# Minibinder design against a DUF523 domain-containing protein from Bacillota

Target sequence: MILVSSCLAGIECRYNGSHAASQKIRRLIEENKAVMACPELLGGFTTPREPAEIIGGTGEDVLSGKAKIITASGEDVTGLYVEGAAKTLAYAEEIQASAVILKENSPSCGSSFIYNGDFSGQKIAGNGVTSALLKQAGYRVISEHQLDDII

Starting binder: DEEEKKRRERRRELMKKLIEKLREKLKKEIAEEYPDLDEDEKDDLYFYKLVYYANFEIQVYLAIRRIKDPEKAIEVLELMLEIV

Predicted complex (target, then binder):
């Protein structure tokens, strides 16, 4: 069973040029080969929500207490993201996930790149909080750009 | 141990059945409430709503895991299957 972030099956992914990836993800879900999770909803966010970025490092630095996740309006949402990551890990364990597919560039789900904390659209190499926690637990975490590695 | 492994497998099976029933119900409700949507629009609406269903299902599952008596956890899931 593959765990996928819910945004990869959603309308936003369809309109931002990831349509082929969204269709592959939806097919996996319909065939009972994948289940959805949204780490942000699990952490207690509602929709719509403000953009947020990691400030002071990467997801690993958030988990160790060295960095924070701040919204565009300046609200500290670190605790919500960490709780969502923990719930996502607990669910991955329960479903015995064979792989995890997370949305790239997210402060939660980025697996190669995240935004740099300036709210400028600039990216750095690094993991989001959920991606970092899952990789530390030994899960294979990829993005929508690497779907062909799993098919 | 072996008995705990069997109880985890049973809980997972019941959760799988619950998810399947909710997906069927959601598709049926969309078809009945929105007959004028085309298939792409229905599919988008399905996955939009499914995001919230999945979040609810995970929260239920994590809450059920916290029930100390594993037989009671299974009974709660069986009851949920009857009412959805």
């Amino acid at each position: 069973m593959i765990l996928v972030s819910s945004c990869l099956a959603g309308i936003e992914c369809r309109y931002n040029g990831s349509h082929a990836a969204s269709q592959k993800i939806r097919r996996l879900i319909e065939e009972n080969k994948a289940v959805m999770a949204c780490p942000e909803l699990l952490g207690g966010f509602t929709t719509p929500r403000e953009p947020a970025e990691i400030i002071g490092g990467t997801g690993e630095d958030v988990l160790s207490g060295k960095a924070k996740i701040i919204t565009a309006s300046g609200e500290d949402v670190t605790g919500l993201y960490v709780e969502g990551a923990a719930k996502t890990l607990a669910y991955a364990e329960e479903i015995q996930a064979s792989a995890v597919i997370l949305k790239e560039n997210s402060p939660s789900c980025g697996s190669s790149f995240i935004y740099n904390g300036d709210f400028s659209g600039q990216k750095i190499a690094g993991n989001g909080v959920t991606s970092a926690l899952l990789k530390q637990a030994g899960y294979r975490v990829i993005s929508e750009h690497q779907l062909d590695d799993i098919i | 141990d072996e008995e705990e492994k069997k109880r985890r497998e049973r809980r997972r099976e019941l959760m799988k059945k619950l998810i399947e029933k909710l997906r069927e119900k959601l598709k049926k409700e969309i078809a009945e409430e929105y007959p004028d949507l085309d298939e792409d629009e229905k599919d988008d609406l399905y996955f939009y709503k499914l995001v919230y269903y999945a979040n609810f299902e995970i929260q239920v599952y994590l809450a059920i895991r916290r029930i100390k008596d594993p037989e009671k956890a299974i009974e709660v899931l069986e009851l949920m299957l009857e009412i959805v």

All structures, gains, losses and neutral effects described here are computed rather than measured.

## 1. Y52R, Y61Q, R65D

In the starting binder, the first template, Y52 lies against target L41 and hydrogen-bonds to target T47. Binder Y61 and R65 hydrogen-bond to target E94 and the target A90 backbone, respectively.

Predicted binding with these replacements worsens sharply. The mutant has no reliable placement on the target. Losing two aromatic rings or putting an acid near target E94 could contribute, but the effects cannot be separated.

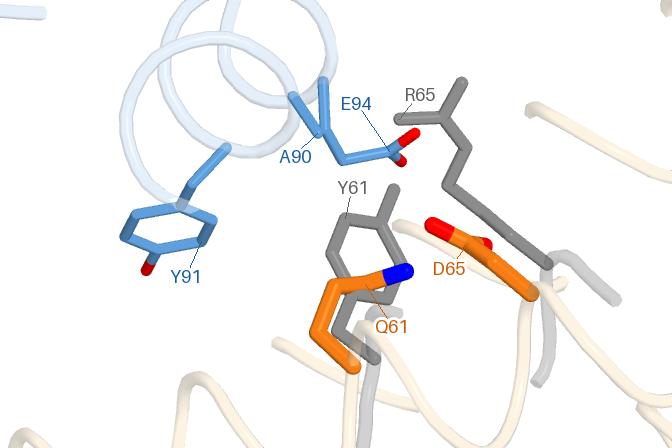
Y61Q and R65D near target A90, Y91 and E94, with old side chains gray, new ones orange and target residues blue. Throughout, dashed lines are the polar contacts of just the one model drawn; the discussion ignores those that don't recur across predictions.

## 2. E20Q, I58V, Y61R

Binder E20, in helix 1, has no lasting target contact. In helix 2, I58 nestles against target A37, L42 and Y91, and Y61 meets target E94.

The computed effect is unfavorable. R61 forms a salt bridge with target E94, but the shorter V58 no longer reaches target A37, and neighboring binder residues lose packing against target L41 and L42. The new ion pair may not repay the thinner hydrophobic contact.

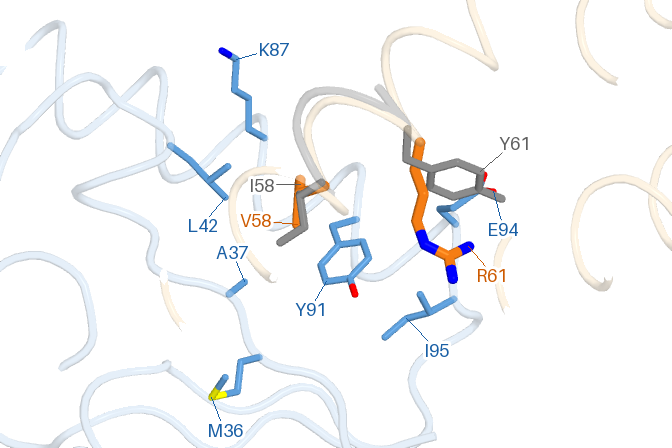
I58V and Y61R near target A37, L42, Y91 and E94.

## 3. F47K, Y61F, R65Y

Binder F47 rests among target A9, R26, I29 and E30, while Y61 and R65 hydrogen-bond to target E94 and A90.

These replacements severely compromise predicted affinity, and no dependable pose emerges. F47K is a plausible cause, since it puts a positive charge beside target R26 and nonpolar side chains, though it is not tested alone.

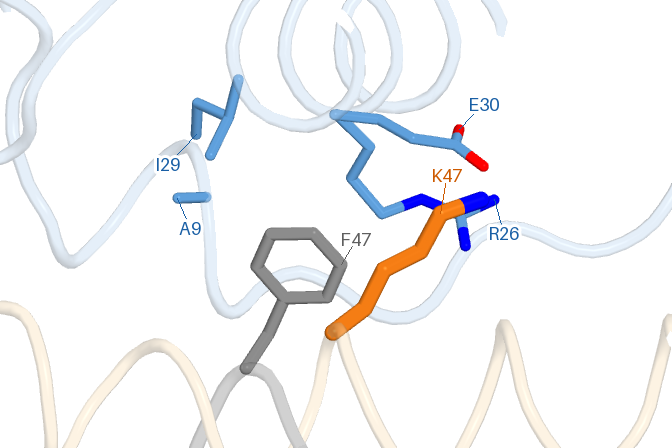
F47K with target A9, R26, I29 and E30.

## 4. R12M, R23M, L50E

In binder helix 1, R12 grazes target E94 and Q96, and R23 grazes target I29. In helix 2, L50 sits against target M36.

The computed verdict is strongly detrimental. The mutant's position on the target is uncertain. Burying a carboxylate against methionine is probably costly, and the two lost arginines may also matter.

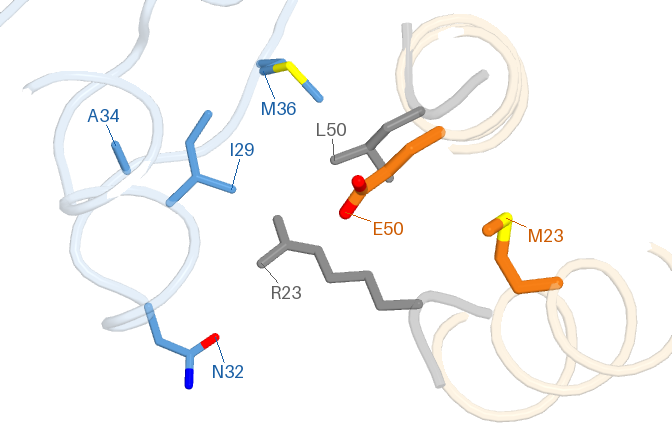
L50E and R23M near target I29, N32, A34 and M36.

## 5. R23Y

Binder R23 makes only glancing contact with target I29.

Owing to R23Y, the modelled complex weakens. The tyrosine finds no lasting partner. A flexible, positive side chain may suit the nearby target backbone carbonyls better than a rigid ring does.

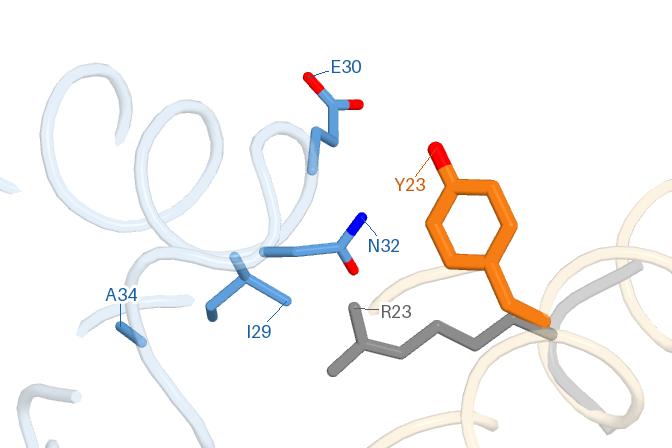
R23Y near target I29, E30, N32 and A34.

## 6. R23K

The same binder arginine, at the fringe of target I29, becomes lysine.

Relative to the template, R23K seems to leave predicted complex formation unaffected, and it is not kept. K23 hydrogen-bonds to target N32 and the target I29 backbone, while binder Y52 and Q59 lose some packing. Either long, basic residue apparently serves here.

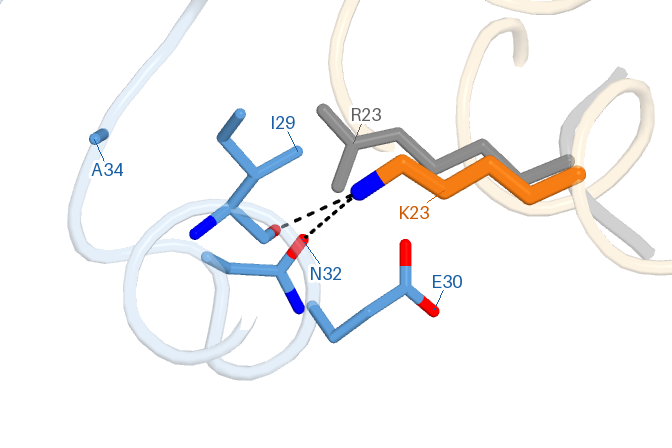
R23K near target I29, E30, N32 and A34.

## 7. D43Y, F47L, L62F

Binder D43 pairs with target R26 but lies near the like charge of target E30. Binder F47 covers target A9, R26, I29 and E30, and L62 leans on target K87.

Modelled binding worsens. F62 adds contact with target L42, but Y43 forms no salt bridge and L47 misses target A9 and I29. Binder D44 also loses its bridge to target R14. Poorer charge pairing and a less filled site probably outweigh the gain.

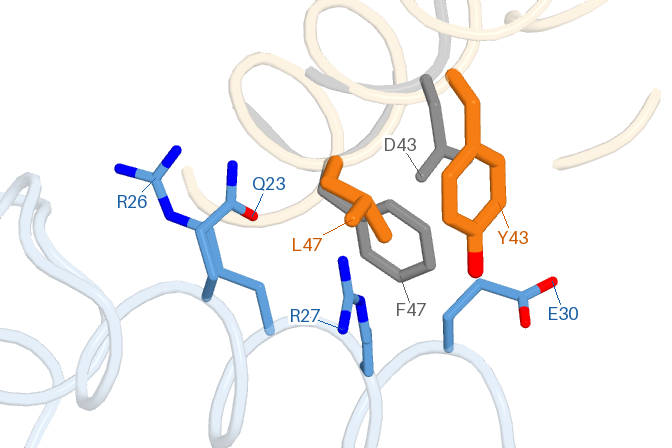
F47L and D43Y near target R26, R27 and E30, with the old binder laid onto the new pose.

## 8. E20K, D40E, D43E

Binder E20 has no regular partner. Early in helix 2, D40 only brushes target R14, and D43 pairs with target R26.

The predicted effect is favorable, and this mutant becomes the template. E40 forms a salt bridge with target R14, E43 keeps the bridge to target R26, and each packs against its arginine. K20 stays unengaged. Glutamate's extra methylene likely improves reach, although no single replacement can be credited.

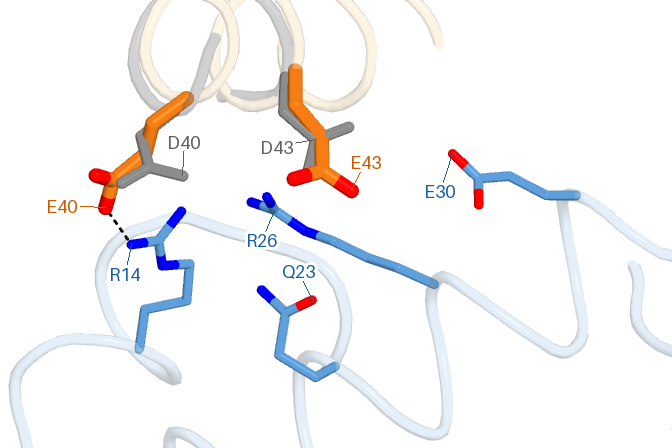
D43E and D40E near target R14, R26 and E30.

## 9. Q59I, Y61V, L62Q

Binder Q59 now skims target L42 and K87. Binder Y61 lies against target Y91 and E94, and L62 against target K87.

These replacements heavily compromise computed affinity. I59 makes no lasting contact, while V61 and Q62 keep their predecessors' partners. The contacts do not explain so large a drop, though two added beta-branched residues might destabilize the helix.

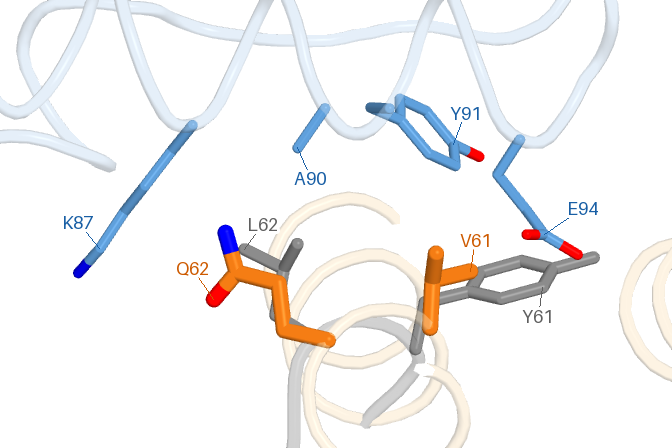
Y61V and L62Q near target K87, A90, Y91 and E94.

## 10. E40P, F47Y, I58T

Binder E40 pairs with target R14, F47 occupies the site beside target A9 and I29, and I58 contacts target A37, L42 and Y91.

The predicted verdict is highly detrimental. Y47 gains hydrogen bonds to target E30 and the target R26 backbone, but P40 gives up the salt bridge and T58 loses target A37. That lost ion pair and a smaller, polar residue on a hydrophobic patch are likely costs, so the tyrosine's own effect is unknown.

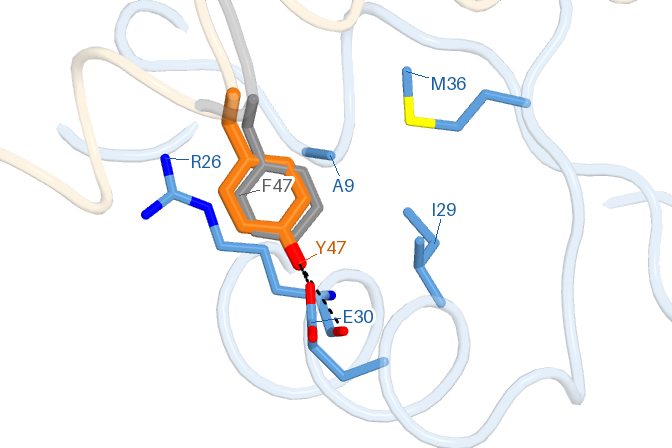
F47Y with target A9, R26, I29 and E30.

## 11. R12Q, I58F, L62K

Binder R12 forms a salt bridge with target E94 in this template. Binder I58 contacts target A37, L42 and Y91, and L62 contacts target K87.

With these replacements, the modelled complex weakens greatly. The pose shifts, and Q12 trades the salt bridge for a hydrogen bond to the target E94 backbone. F58 misses target A37, perhaps through poor shape fit, and K62 leaves target K87, possibly repelled by it.

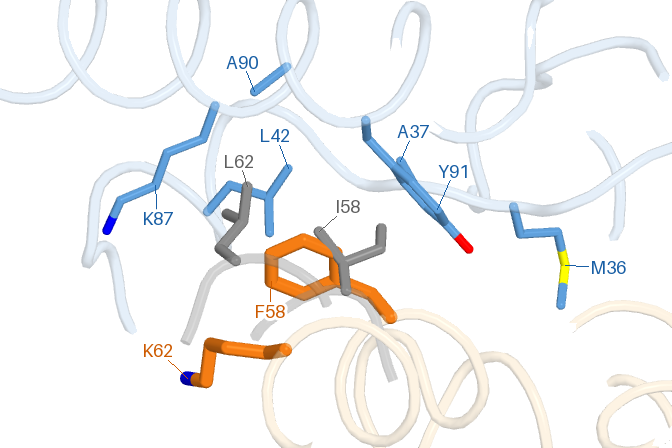
I58F and L62K near target A37, L42, K87 and Y91.

## 12. Y61A

The ring of binder Y61 lies against target Y91 and E94.

Relative to the template, Y61A is predicted to favor complex formation, and it is carried forward. A61 still touches target Y91, and binder R12 gains a hydrogen bond to the target E94 backbone. A small, helix-favoring residue may let the partners settle together better. The earlier replacements at this position all came with others, so they say little about it alone.

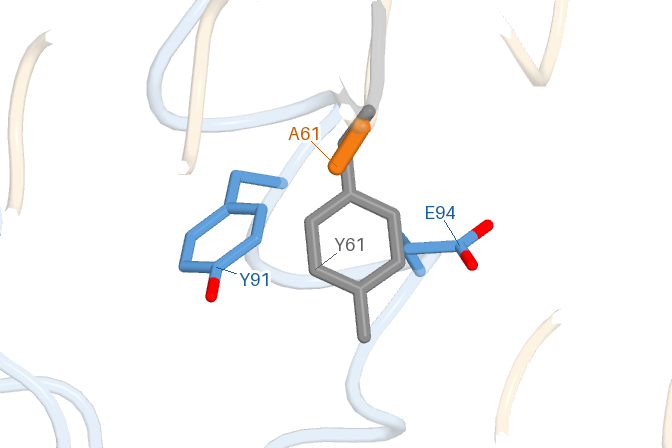
Y61A beside target Y91 and E94.

## 13. R66K

Binder R66, in helix 2, has no persistent target contact.

Predicted binding with R66K holds, and the template is unchanged. K66 is equally unengaged, as might be expected of a charge-preserving swap outside the interface.

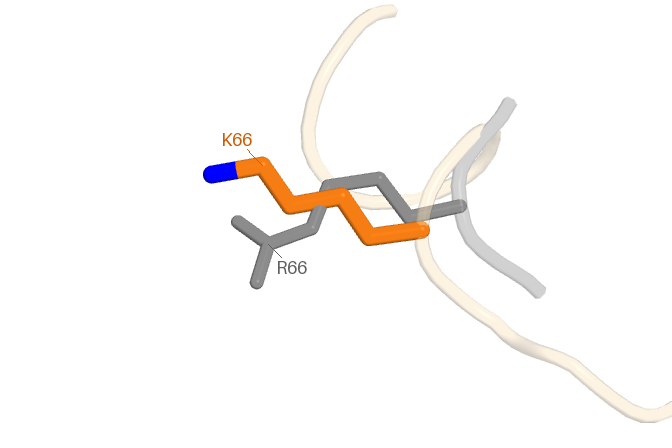
R66K, with no target residue close enough to draw.

## 14. R8K, K16L, K68E

Binder R8 and K16, in helix 1, and K68, in a loop, all lack stable target contacts.

The computed effect is favorable, and all three replacements enter the template. L16 packs against target M1, K8 grazes target Q96, and E68 stays clear. Binder R12 moves its backbone hydrogen bond from target E94 to I95, and binder K27 pairs with target E30. The new hydrophobic contact plausibly helps anchor helix 1, but it is not isolated.

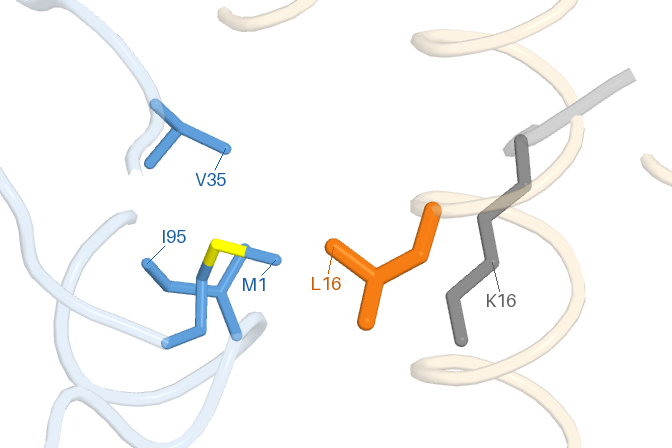
K16L near target M1, V35 and I95.

## 15. A54V, N55Y, L62M

Along binder helix 2, A54 contacts target M36, N55 contacts target L41, and L62 contacts target K87.

These replacements badly compromise predicted affinity. V54 retains target M36, but Y55 leaves target L41 and only brushes L42, while M62 moves to target A90. Binder V51 loses target M36, and helix 1 loses polar contacts. Added bulk at 54 and 55 may keep the helix from seating closely.

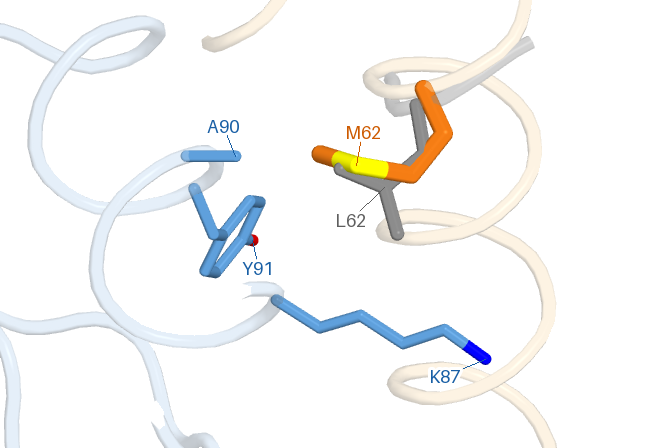
L62M near target K87, A90 and Y91.

## 16. L37F

Binder L37 sits in a loop with no consistent target contact.

The computed verdict is inconsequential, and the replacement is not kept. F37 also finds no partner, which likely explains the neutral result.

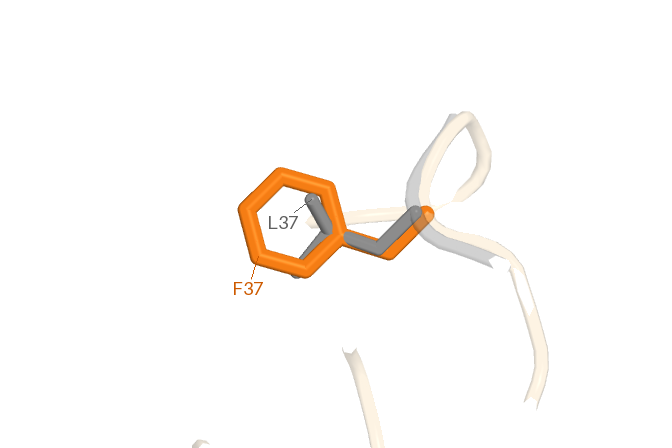
L37F, with no target residue near enough to show.

## Final design

The best design is mutant 14, carrying R8K, K16L, E20K, D40E, D43E, Y61A and K68E. It is predicted to bind far better than the starting binder, with a confidently modelled interface.

Final binder: DEEEKKRKERRRELMLKLIKKLREKLKKEIAEEYPDLDEEEKEDLYFYKLVYYANFEIQVALAIRRIEDPEKAIEVLELMLEIV

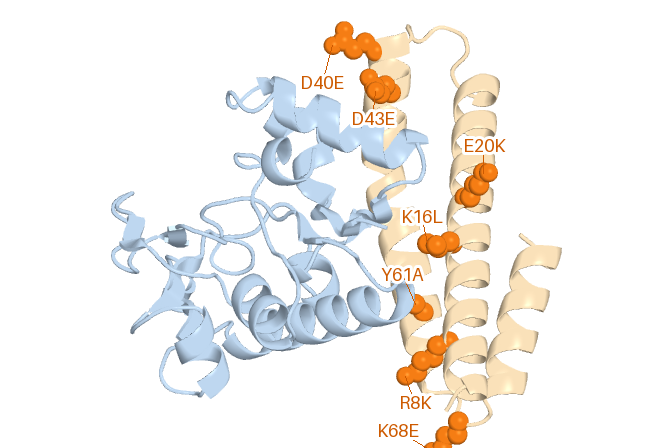
The final complex, with the target pale blue, the binder pale orange and side chains that differ from the start as orange spheres.

## What the predictions favor

Binder helix 2 carries most of the interface. The predictions favor a hydrophobic face: F47 against target A9 and I29, L50, V51 and A54 around target M36, I58 against target A37, L42 and Y91, and L62 against target K87. Compact residues suit 54 and 55, and alanine outperforms tyrosine at 61.

Charged residues flank this face. Binder E40, E43 and D44 pair with target R14 and R26, while binder R65 pairs with target E93 and E94. From helix 1, R11 and K27 pair with target E94 and E30, R12 hydrogen-bonds to the target I95 backbone, and L16 covers target M1. Position 23 accepts arginine or lysine, but tyrosine fares worse.

The predictions argue against charges at 47, 50 or 62, resizing I58, enlarging 54 and 55, and removing the acids at 40 and 43. These cautions come from combined replacements, so each is less certain than the single-replacement findings at 23 and 61.